Fitting an antibody Fv to a DUF402 domain protein

This site on a DUF402 domain-containing protein from Thermoactinomycetaceae mixes aromatic rings and prolines with glutamates and arginines. A binder has to cover the nonpolar surface while leaving the nearby charges either wet or paired. All structures and binding outcomes described here come from computed models of the complex, not from measurement.

Target sequence: MIPKKGDTIRIESLKYGNLMHRAWKKSVILLPGEPLVLANYNAKVVEKNGVEWDFPGLAICLFSKRDWFHTVILYDDQFRLKEYYCNIASPYWWDEAGKTLCYIDYDWDLIVKPDWHYQWVDGDEFEANRLHYGYPQTVVDSVNRAKQELEGRVLRQEEPFSPEFAPFWYHQYLMLKTEAG

Starting Fv: VH: DVQLQESGPSLVKPSQTLSLTCSVTGDSITRRGWSWIRKFPGNRLEYMGYVSYNGLIFYNPSLKSRISITRDTSKNQYYLDLNSVTTEDTATYYCANGGADYWGQGTLVTVSA VL: DIVLTQSPATLSVTPGNSVSLSCRASQSVNIYLHWYQQKSHESPRLLIKYAKTRESGIPSRFRGRGRGTRFRLSINSVETEDFGMYFCQQLQLLPFTFGGGTKLEIK

In silico complex, binder last:
Amino acid sequence: MIPKKGDTIRIESLKYGNLMHRAWKKSVILLPGEPLVLANYNAKVVEKNGVEWDFPGLAICLFSKRDWFHTVILYDDQFRLKEYYCNIASPYWWDEAGKTLCYIDYDWDLIVKPDWHYQWVDGDEFEANRLHYGYPQTVVDSVNRAKQELEGRVLRQEEPFSPEFAPFWYHQYLMLKTEAG
Amino acid sequence: DVQLQESGPSLVKPSQTLSLTCSVTGDSITRRGWSWIRKFPGNRLEYMGYVSYNGLIFYNPSLKSRISITRDTSKNQYYLDLNSVTTEDTATYYCANGGADYWGQGTLVTVSA
Amino acid sequence: DIVLTQSPATLSVTPGNSVSLSCRASQSVNIYLHWYQQKSHESPRLLIKYAKTRESGIPSRFRGRGRGTRFRLSINSVETEDFGMYFCQQLQLLPFTFGGGTKLEIK
């Protein structure tokens, strides 16, 4: 199955060694290329223990086949930018059926606020998991390069960290929603 | 430093197509979104349209049937075509980045018989 | 479309005095409101981004404030180079509309 605009897919976040961590059951493709852009609204989330819960609101996710991070635009209940949540992670891949987007979560997260202040979080989790899972040096190097690239984009206000980006993707989401009826 | 320069005709006849080029230096057009904005006599500004970093388009609905924005990444340029112009399209046309942090010099286009 | 209403349309001031310009949005734009200055025969110049943040190189006498639907641009001790047009623009929702402008002129 070749992913196309409007297709519904599942997202699976894995820990190193392909261990299921968390899944989002239903996301719609807004852009099938590079980056791959997805949206979910009131997404049903599945934890590794099988517990399901609803993540409230709109999230628009940008994934890359090359970059060791992906970006989630989180919107508030009036569809204004709430924050960017950027996860340091492997490039994504598709499962064999082409219906589930998979990545390995590498623990670090960057939170970027609407005024462009930012904060790195979960670095202690990265250090613990690096030792526990035995991350190879190539992974560590890729994570460090990704952190430097992502922080640099915030500092230079390069996409996705520009004022037009969240409104543009919200507009794309509305256009798709109207078309699907 | 990023610089934007508009180029194109300063005079266009009614019913013709207004075609402008924005040449971008100091940054790749694939790193940002880009816009066209015009200022009418009497100081009214209109946001005309936007092209995203990966080539996706927004057109202001007031211009939807007449406007086209394209780009050529190999030349680091993006373009405005406005069809079927009237004297009401007389304005100074600006290119700008998507967030309008920086603008070109502007080019006055007069639509007159 | 989000409508931005700027007031007053014209503001006459003697250099050295302080002024405040208003921009009101028809619906919330959160902090996504920019202020521009445009002098005759020049391009718009970004003064304040995200309601409150001065752009690099903008004098500290320019101060922005507000959130949601009501915004102000203050100029403390107006200087002769400050005369010109001032526009607000919202970046919350496409199209990114502009206000009608306030002309700041010498009294």
């Amino acid at each position: 199955m070749i992913p196309k605009k409007g297709d519904t897919i599942r997202i699976e976040s894995l820990k190193y060694g392909n261990l299921m961590h968390r899944a989002w059951k239903k996301s719609v493709i807004l852009l099938p290329g590079e980056p791959l852009v997805l949206a979910n609204y009131n997404a049903k989330v599945v934890e590794k223990n099988g517990v399901e819960w609803d993540f409230p609101g709109l999230a628009i996710c940008l994934f890359s086949k090359r970059d060791w991070f992906h970006t989630v635009i989180l919107y508030d209940d009036q569809f204004r930018l709430k924050e960017y949540y950027c996860n340091i992670a492997s490039p994504y891949w598709w499962d064999e059926a082409g219906k589930t987007l998979c990545y390995i979560d590498y623990d670090w997260d960057l939170i970027v606020k609407p005024d462009w202040h930012y904060q790195w979080v979960d670095g202690d989790e990265f250090e613990a998991n690096r030792l526990h899972y035995g991350y190879p040096q190539t992974v560590v190097d890729s994570v460090n390069r990704a952190k430097q690239e992502l922080e640099g984009r915030v500092l230079r206000q390069e996409e996705p960290f520009s004022p037009e980006f969240a409104p543009f993707w919200y507009h794309q989401y509305l256009m798709l929603k109207t078309e699907a009826g | 430093d990023v610089q934007l320069q508009e180029s194109g005709p300063s005079l266009v006849k009614p019913s013709q197509t207004l075609s402008l080029t924005c040449s971008v230096t100091g940054d790749s057009i694939t790193r940002r979104g880009w816009s066209w904005i015009r200022k009418f006599p009497g100081n009214r500004l209109e946001y005309m349209g936007y092209v995203s970093y990966n080539g996706l388009i927004f057109y202001n609905p007031s211009l939807k049937s007449r406007i086209s924005i394209t780009r050529d990444t190999s030349k680091n340029q993006y373009y405005l075509d406005l069809n079927s112009v009237t004297t009401e399209d007389t304005a100074t046309y600006y290119c700008a980045n998507g967030g309008a942090d920086y603008w070109g010099q502007g080019t006055l286009v007069t639509v007159s018989a | 479309d989000i409508v931005l209403t700027q007031s007053p349309a014209t503001l006459s001031v003697t250099p050295g005095n302080s002024v405040s310009l208003s921009c009101r949005a028809s619906q919330s734009v959160n902090i996504y409101l920019h202020w521009y200055q445009q002098k005759s025969h020049e391009s718009p110049r970004l003064l304040i981004k995200y309601a409150k943040t001065r752009e690099s190189g903008i004098p500290s006498r320019f101060r922005g404030r507000g959130r949601g639907t009501r915004f102000r641009l203050s100029i403390n001790s107006v200087e002769t180079e400050d005369f010109g047009m001032y526009f607000c623009q919202q970046l919350q929702l496409l199209p990114f509309t502009f206000g009608g402008g306030t002309k700041l002129e010498i009294k």

Numbering is sequential along each chain and follows no antibody convention. Binder residues are marked VH or VL, and unmarked residues belong to the target. Each mutant is made from, and compared with, the best design so far.

1. With VH G33→R, predicted affinity falls steeply. The glycine, in CDR-H1, only grazes target E159 and E164. Arginine might seem a natural partner for these acids, but the mutant cannot be placed reliably on the target. A plausible inference is that the long side chain lacks room. Glycine stays.

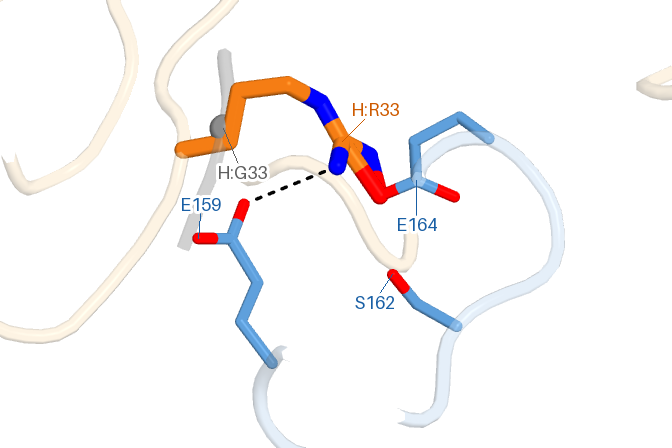
VH G33→R beside target E159, S162 and E164, with the old side chain in gray, the new one in orange and target residues in blue. The close-ups each come from a single predicted structure, whose polar contacts are dashed; the text goes by what most predictions agree on, which may be fewer bonds.

2. VH I57→L ranks higher and is carried forward. At this CDR-H2 position, isoleucine and leucine alike make only glancing contact with target F168 and Q172. The replacement moves a branch along the side chain without changing its size, and the contacts do not explain the gain.

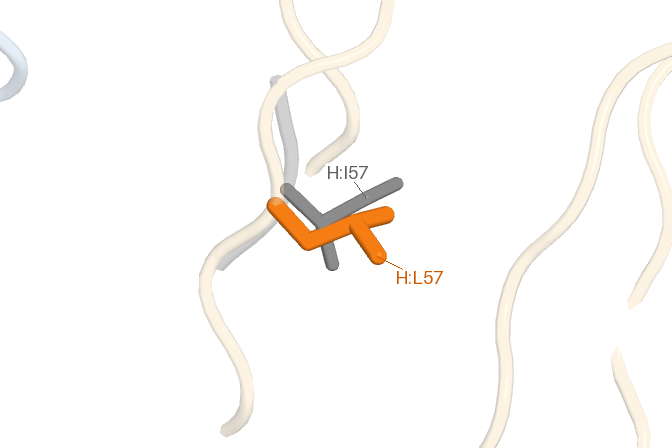
VH I57→L, with no target residue near enough to be drawn.

3. VH F58→L is predicted to bind far worse. The CDR-H2 phenylalanine rests against target H171, whereas the leucine mutant yields no dependable model of the complex. Leucine is still nonpolar, so the loss may reflect a need for the flat face and reach of a ring. Phenylalanine is retained.

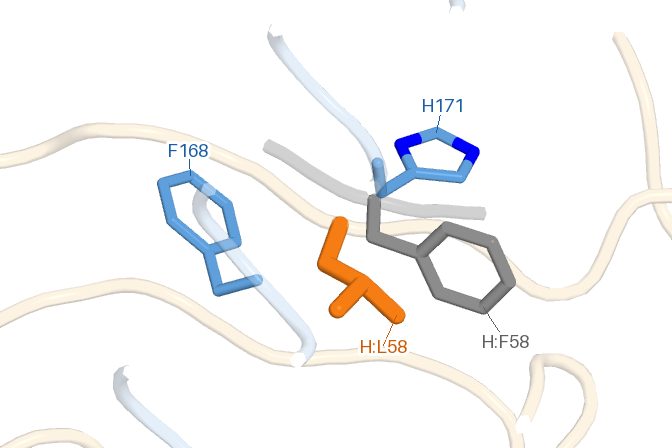
VH F58→L, overlaid on the earlier design's pose, with target F168 and H171.

4. VL N30→G comes out ahead in the prediction and is kept. In the best design so far, this CDR-L1 asparagine just brushes target L81, and the glycine is similarly marginal beside R80. Removing a poorly used amide or freeing the backbone could help, but the contacts establish neither explanation.

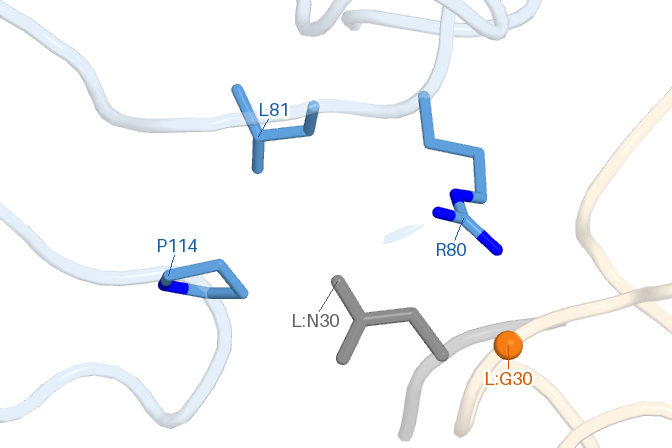
VL N30→G with target R80, L81 and P114.

5. VH G98→A brings a predicted loss. The CDR-H3 glycine scarcely meets target E164, while alanine presses against it. The added methyl group may crowd the glutamate or shield its charge from water without supplying a polar partner. Closer contact is not always favorable, and glycine stays.

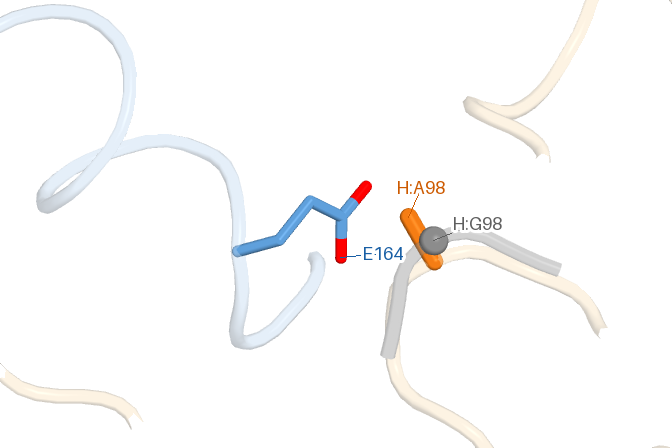
VH G98→A with target E164.

6. VL L94→N ranks far lower and is dropped. The CDR-L3 leucine lies against target F168 and H171, but with asparagine the binding arrangement becomes uncertain. The two side chains have similar shapes, which suggests that polarity is the problem: an amide is costly to strip of water against these rings.

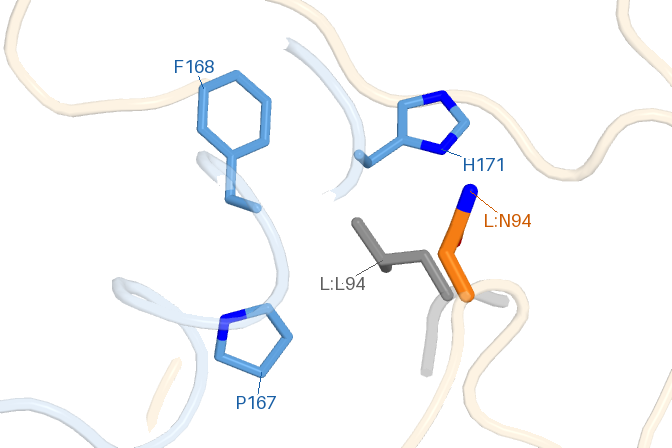
VL L94→N, overlaid on the earlier design's pose, with target P167, F168 and H171.

7. VH F58→Y and VL Y32→F, made together, raise predicted affinity. The new CDR-H2 tyrosine keeps a ring against target H171 and also meets F168. In CDR-L1, removing the hydroxyl trades a hydrogen bond to the backbone of L81 for nonpolar contact with L81 and P114. Both replacements are carried forward, although neither can be credited separately.

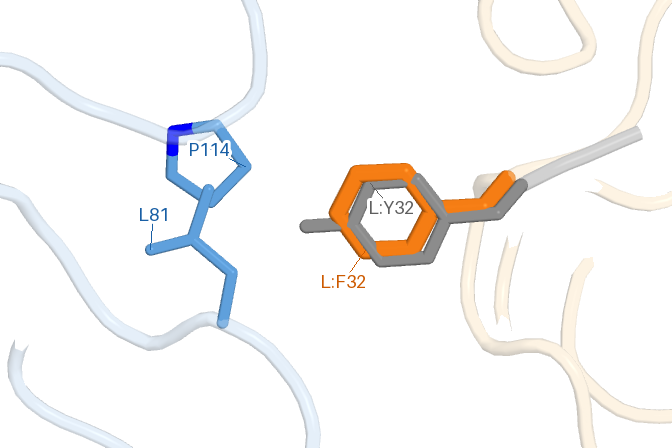
VL Y32→F with target L81 and P114.

8. VH G33→P comes out far behind in the prediction. The glycine backbone at this stage hydrogen-bonds to target E159, whereas proline, which has no amide hydrogen, leans on E164. VL L94 gains contact with P167, but VH R32 loses its hydrogen bond to the Q157 backbone, VH S52 leaves F168 and VH Y53 leaves P35. The bulky, rigid ring probably disturbs how the loops sit, and it is not adopted.

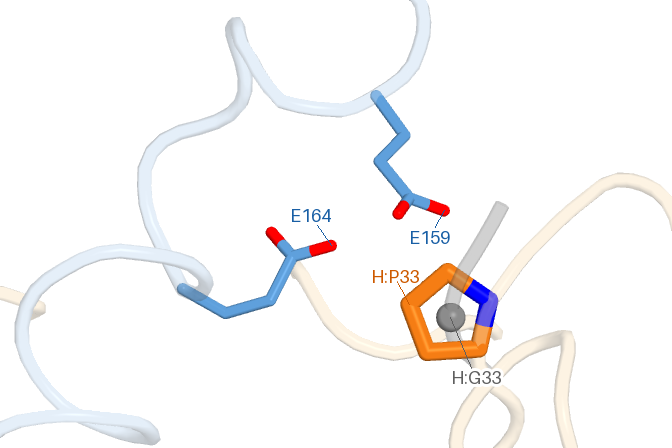
VH G33→P with target E159 and E164.

9. VL I31→V leaves predicted affinity about the same. The CDR-L1 isoleucine only skims target P114 and D115, and the shorter valine makes no consistent contact. That peripheral touch appears to contribute little. The best design so far keeps isoleucine.

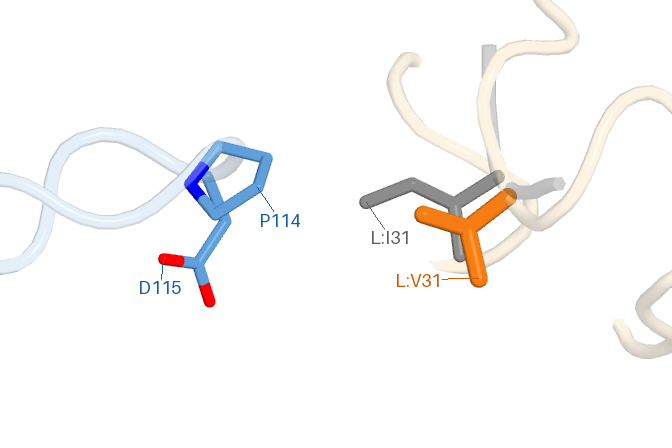
VL I31→V with target P114 and D115.

10. With VL Q92→E, the Fv is predicted to bind worse. The CDR-L3 glutamine lies along target R80, and glutamate preserves that contact while adding a salt bridge. Elsewhere, VL I31 meets D115, VL F32 meets P163 and VL Y50 hydrogen-bonds to Q157. These additions do not explain a loss, though dehydrating a carboxylate may cost more than the ion pair returns. Glutamine stays.

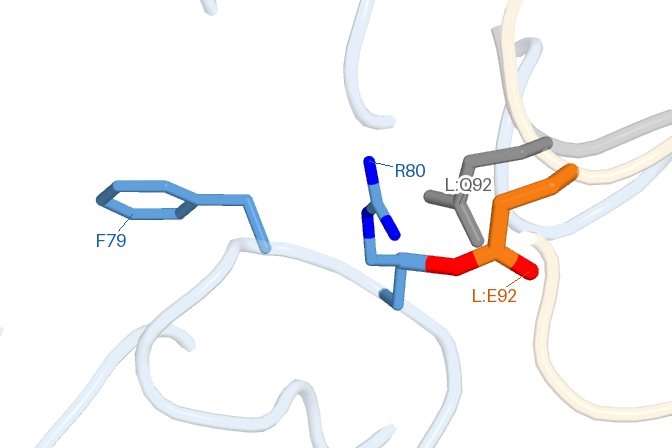
VL Q92→E with target F79 and R80.

11. VH Y53→R gives a predicted gain and is kept. The CDR-H2 tyrosine spans target P35, E159 and F165, while arginine concentrates on E159, lying against it and forming a salt bridge. Nearby, VH N54 reaches target L31, VH L56 meets Q172, and the VH L57 backbone hydrogen-bonds to Q172. Charge pairing and the resettled loop may together outweigh what is lost, including the VH R31 salt bridge to E158, the VH R32 bond to Q157 and the VL F32 contact with L81.

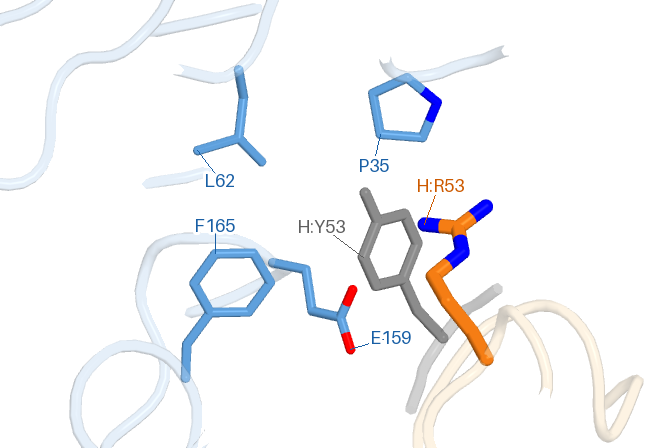
VH Y53→R with target P35, L62, E159 and F165.

12. VH G33→A ranks lower. Glycine now lightly touches target E159, whereas alanine sits against E164. VH R31 regains its salt bridge to E158 but approaches the like-charged R156. Meanwhile, VH R53 loses its bridge to E159, and VH S52 and VH N54 lose packing. Taken with arginine and proline, this suggests that even a methyl group is too much here, and glycine remains.

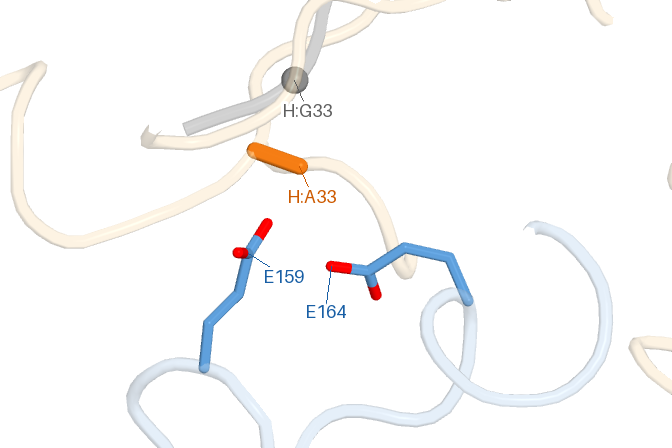
VH G33→A with target E159 and E164.

13. VH N54→R produces a large predicted loss. The CDR-H2 asparagine contacts target L31, while arginine lies against P35. VL F32 gains packing, but VH S52 parts from F168, VH L56 and VH L57 part from Q172, and VH R53 comes near the positive R153. A second adjacent arginine may unsettle the loop and add repulsion. Asparagine is retained.

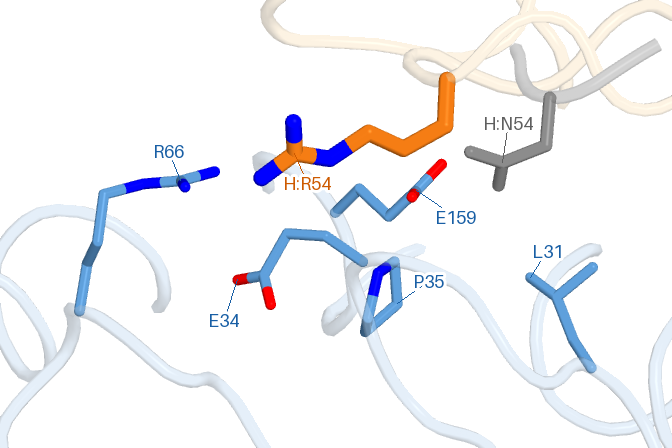
VH N54→R with target L31, E34, P35, R66 and E159.

14. With VH R53→I, predicted affinity falls. Isoleucine still contacts target E159 and hydrogen-bonds to it through the backbone, but it cannot form a salt bridge. Although VH Y50 also gains a hydrogen bond to E159, neighboring CDR-H2 contacts with target L31 and Q172 disappear. A long cationic side chain seems to suit this spot better than a branched nonpolar one, and arginine stays.

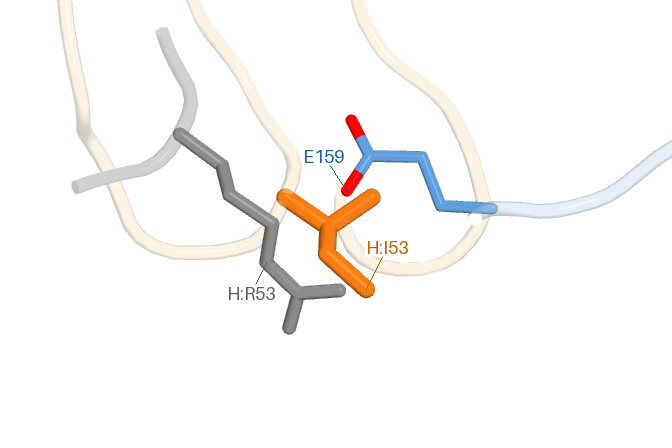
VH R53→I with target E159.

15. VH S52→L is predicted to bind better and is carried forward. The small CDR-H2 serine packs only against target F168, while leucine reaches E159, F165, F168 and W169. Covering this aromatic patch probably outweighs the loss of the VH R53 salt bridge and of packing by VH N54 on target L31 and VH L56 on Q172. VH R31 also gains contact with E158, though like charges draw closer: VH R31 to R156, and VH D27 to E158.

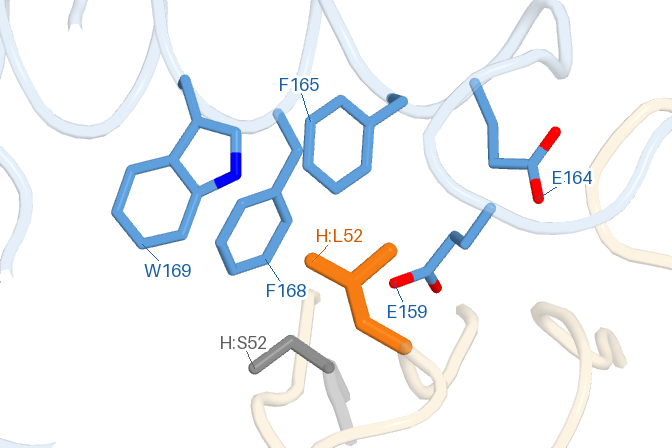
VH S52→L with target E159, E164, F165, F168 and W169.

16. VH L56→I comes out about level in the prediction. At this CDR-H2 position, both isomers nestle against target L31, F168 and W169. The patch apparently accepts either branching pattern when nonpolar bulk is preserved. Leucine remains.

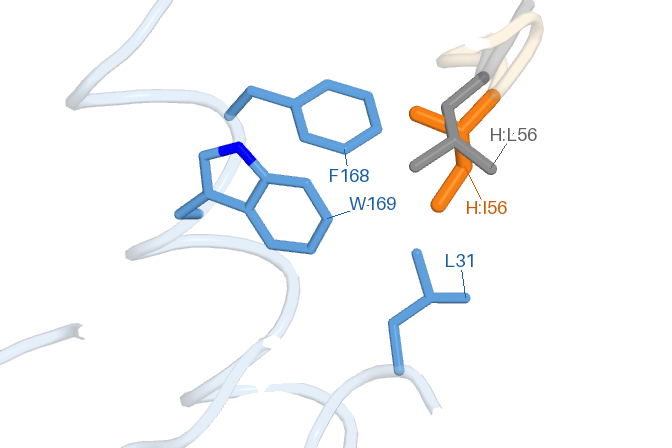
VH L56→I with target L31, F168 and W169.

The best design overall is mutant 15, which combines VH S52→L, VH Y53→R, VH I57→L, VH F58→Y, VL N30→G and VL Y32→F. It ranks far higher than the starting Fv, and its interface is predicted with confidence.

Final Fv: VH: DVQLQESGPSLVKPSQTLSLTCSVTGDSITRRGWSWIRKFPGNRLEYMGYVLRNGLLYYNPSLKSRISITRDTSKNQYYLDLNSVTTEDTATYYCANGGADYWGQGTLVTVSA VL: DIVLTQSPATLSVTPGNSVSLSCRASQSVGIFLHWYQQKSHESPRLLIKYAKTRESGIPSRFRGRGRGTRFRLSINSVETEDFGMYFCQQLQLLPFTFGGGTKLEIK

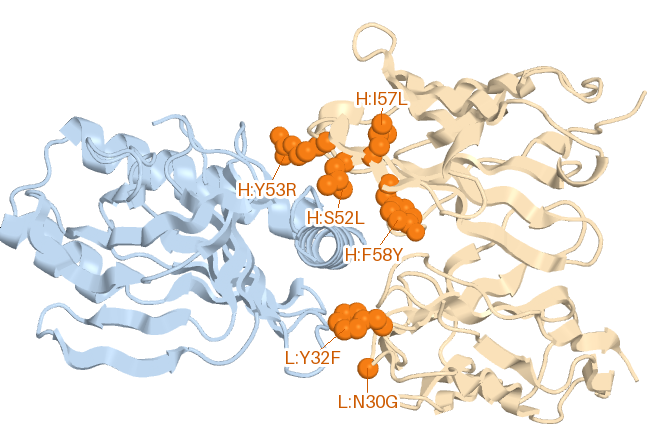
The final complex, with the target in pale blue, the binder in pale orange and side chains that differ from the start as orange spheres.

Against this target, the predictions favor nonpolar cover for the helical surface bearing F165, P167, F168, W169 and H171. That means leucine at VH 52, leucine or isoleucine at VH 56, an aromatic ring at VH 58, and leucine in preference to an amide at VL 94. Alongside, VL F32 covers L81 and P114. VH Y50, VH G99 and VL F96 engage E164, and VL Y50 engages W116 and P163, although no replacement tests their importance.

Near the acidic E159 and E164, the predictions favor arginine at VH 53, even though its salt bridge does not persist in the final model, and glycine at VH 33 and VH 98. They disfavor added bulk at either glycine, arginine at VH 54 and glutamate at VL 92. An opposite charge nearby is therefore not enough for a predicted gain, since the side chain also appears to need room and a fit that repays the cost of leaving water.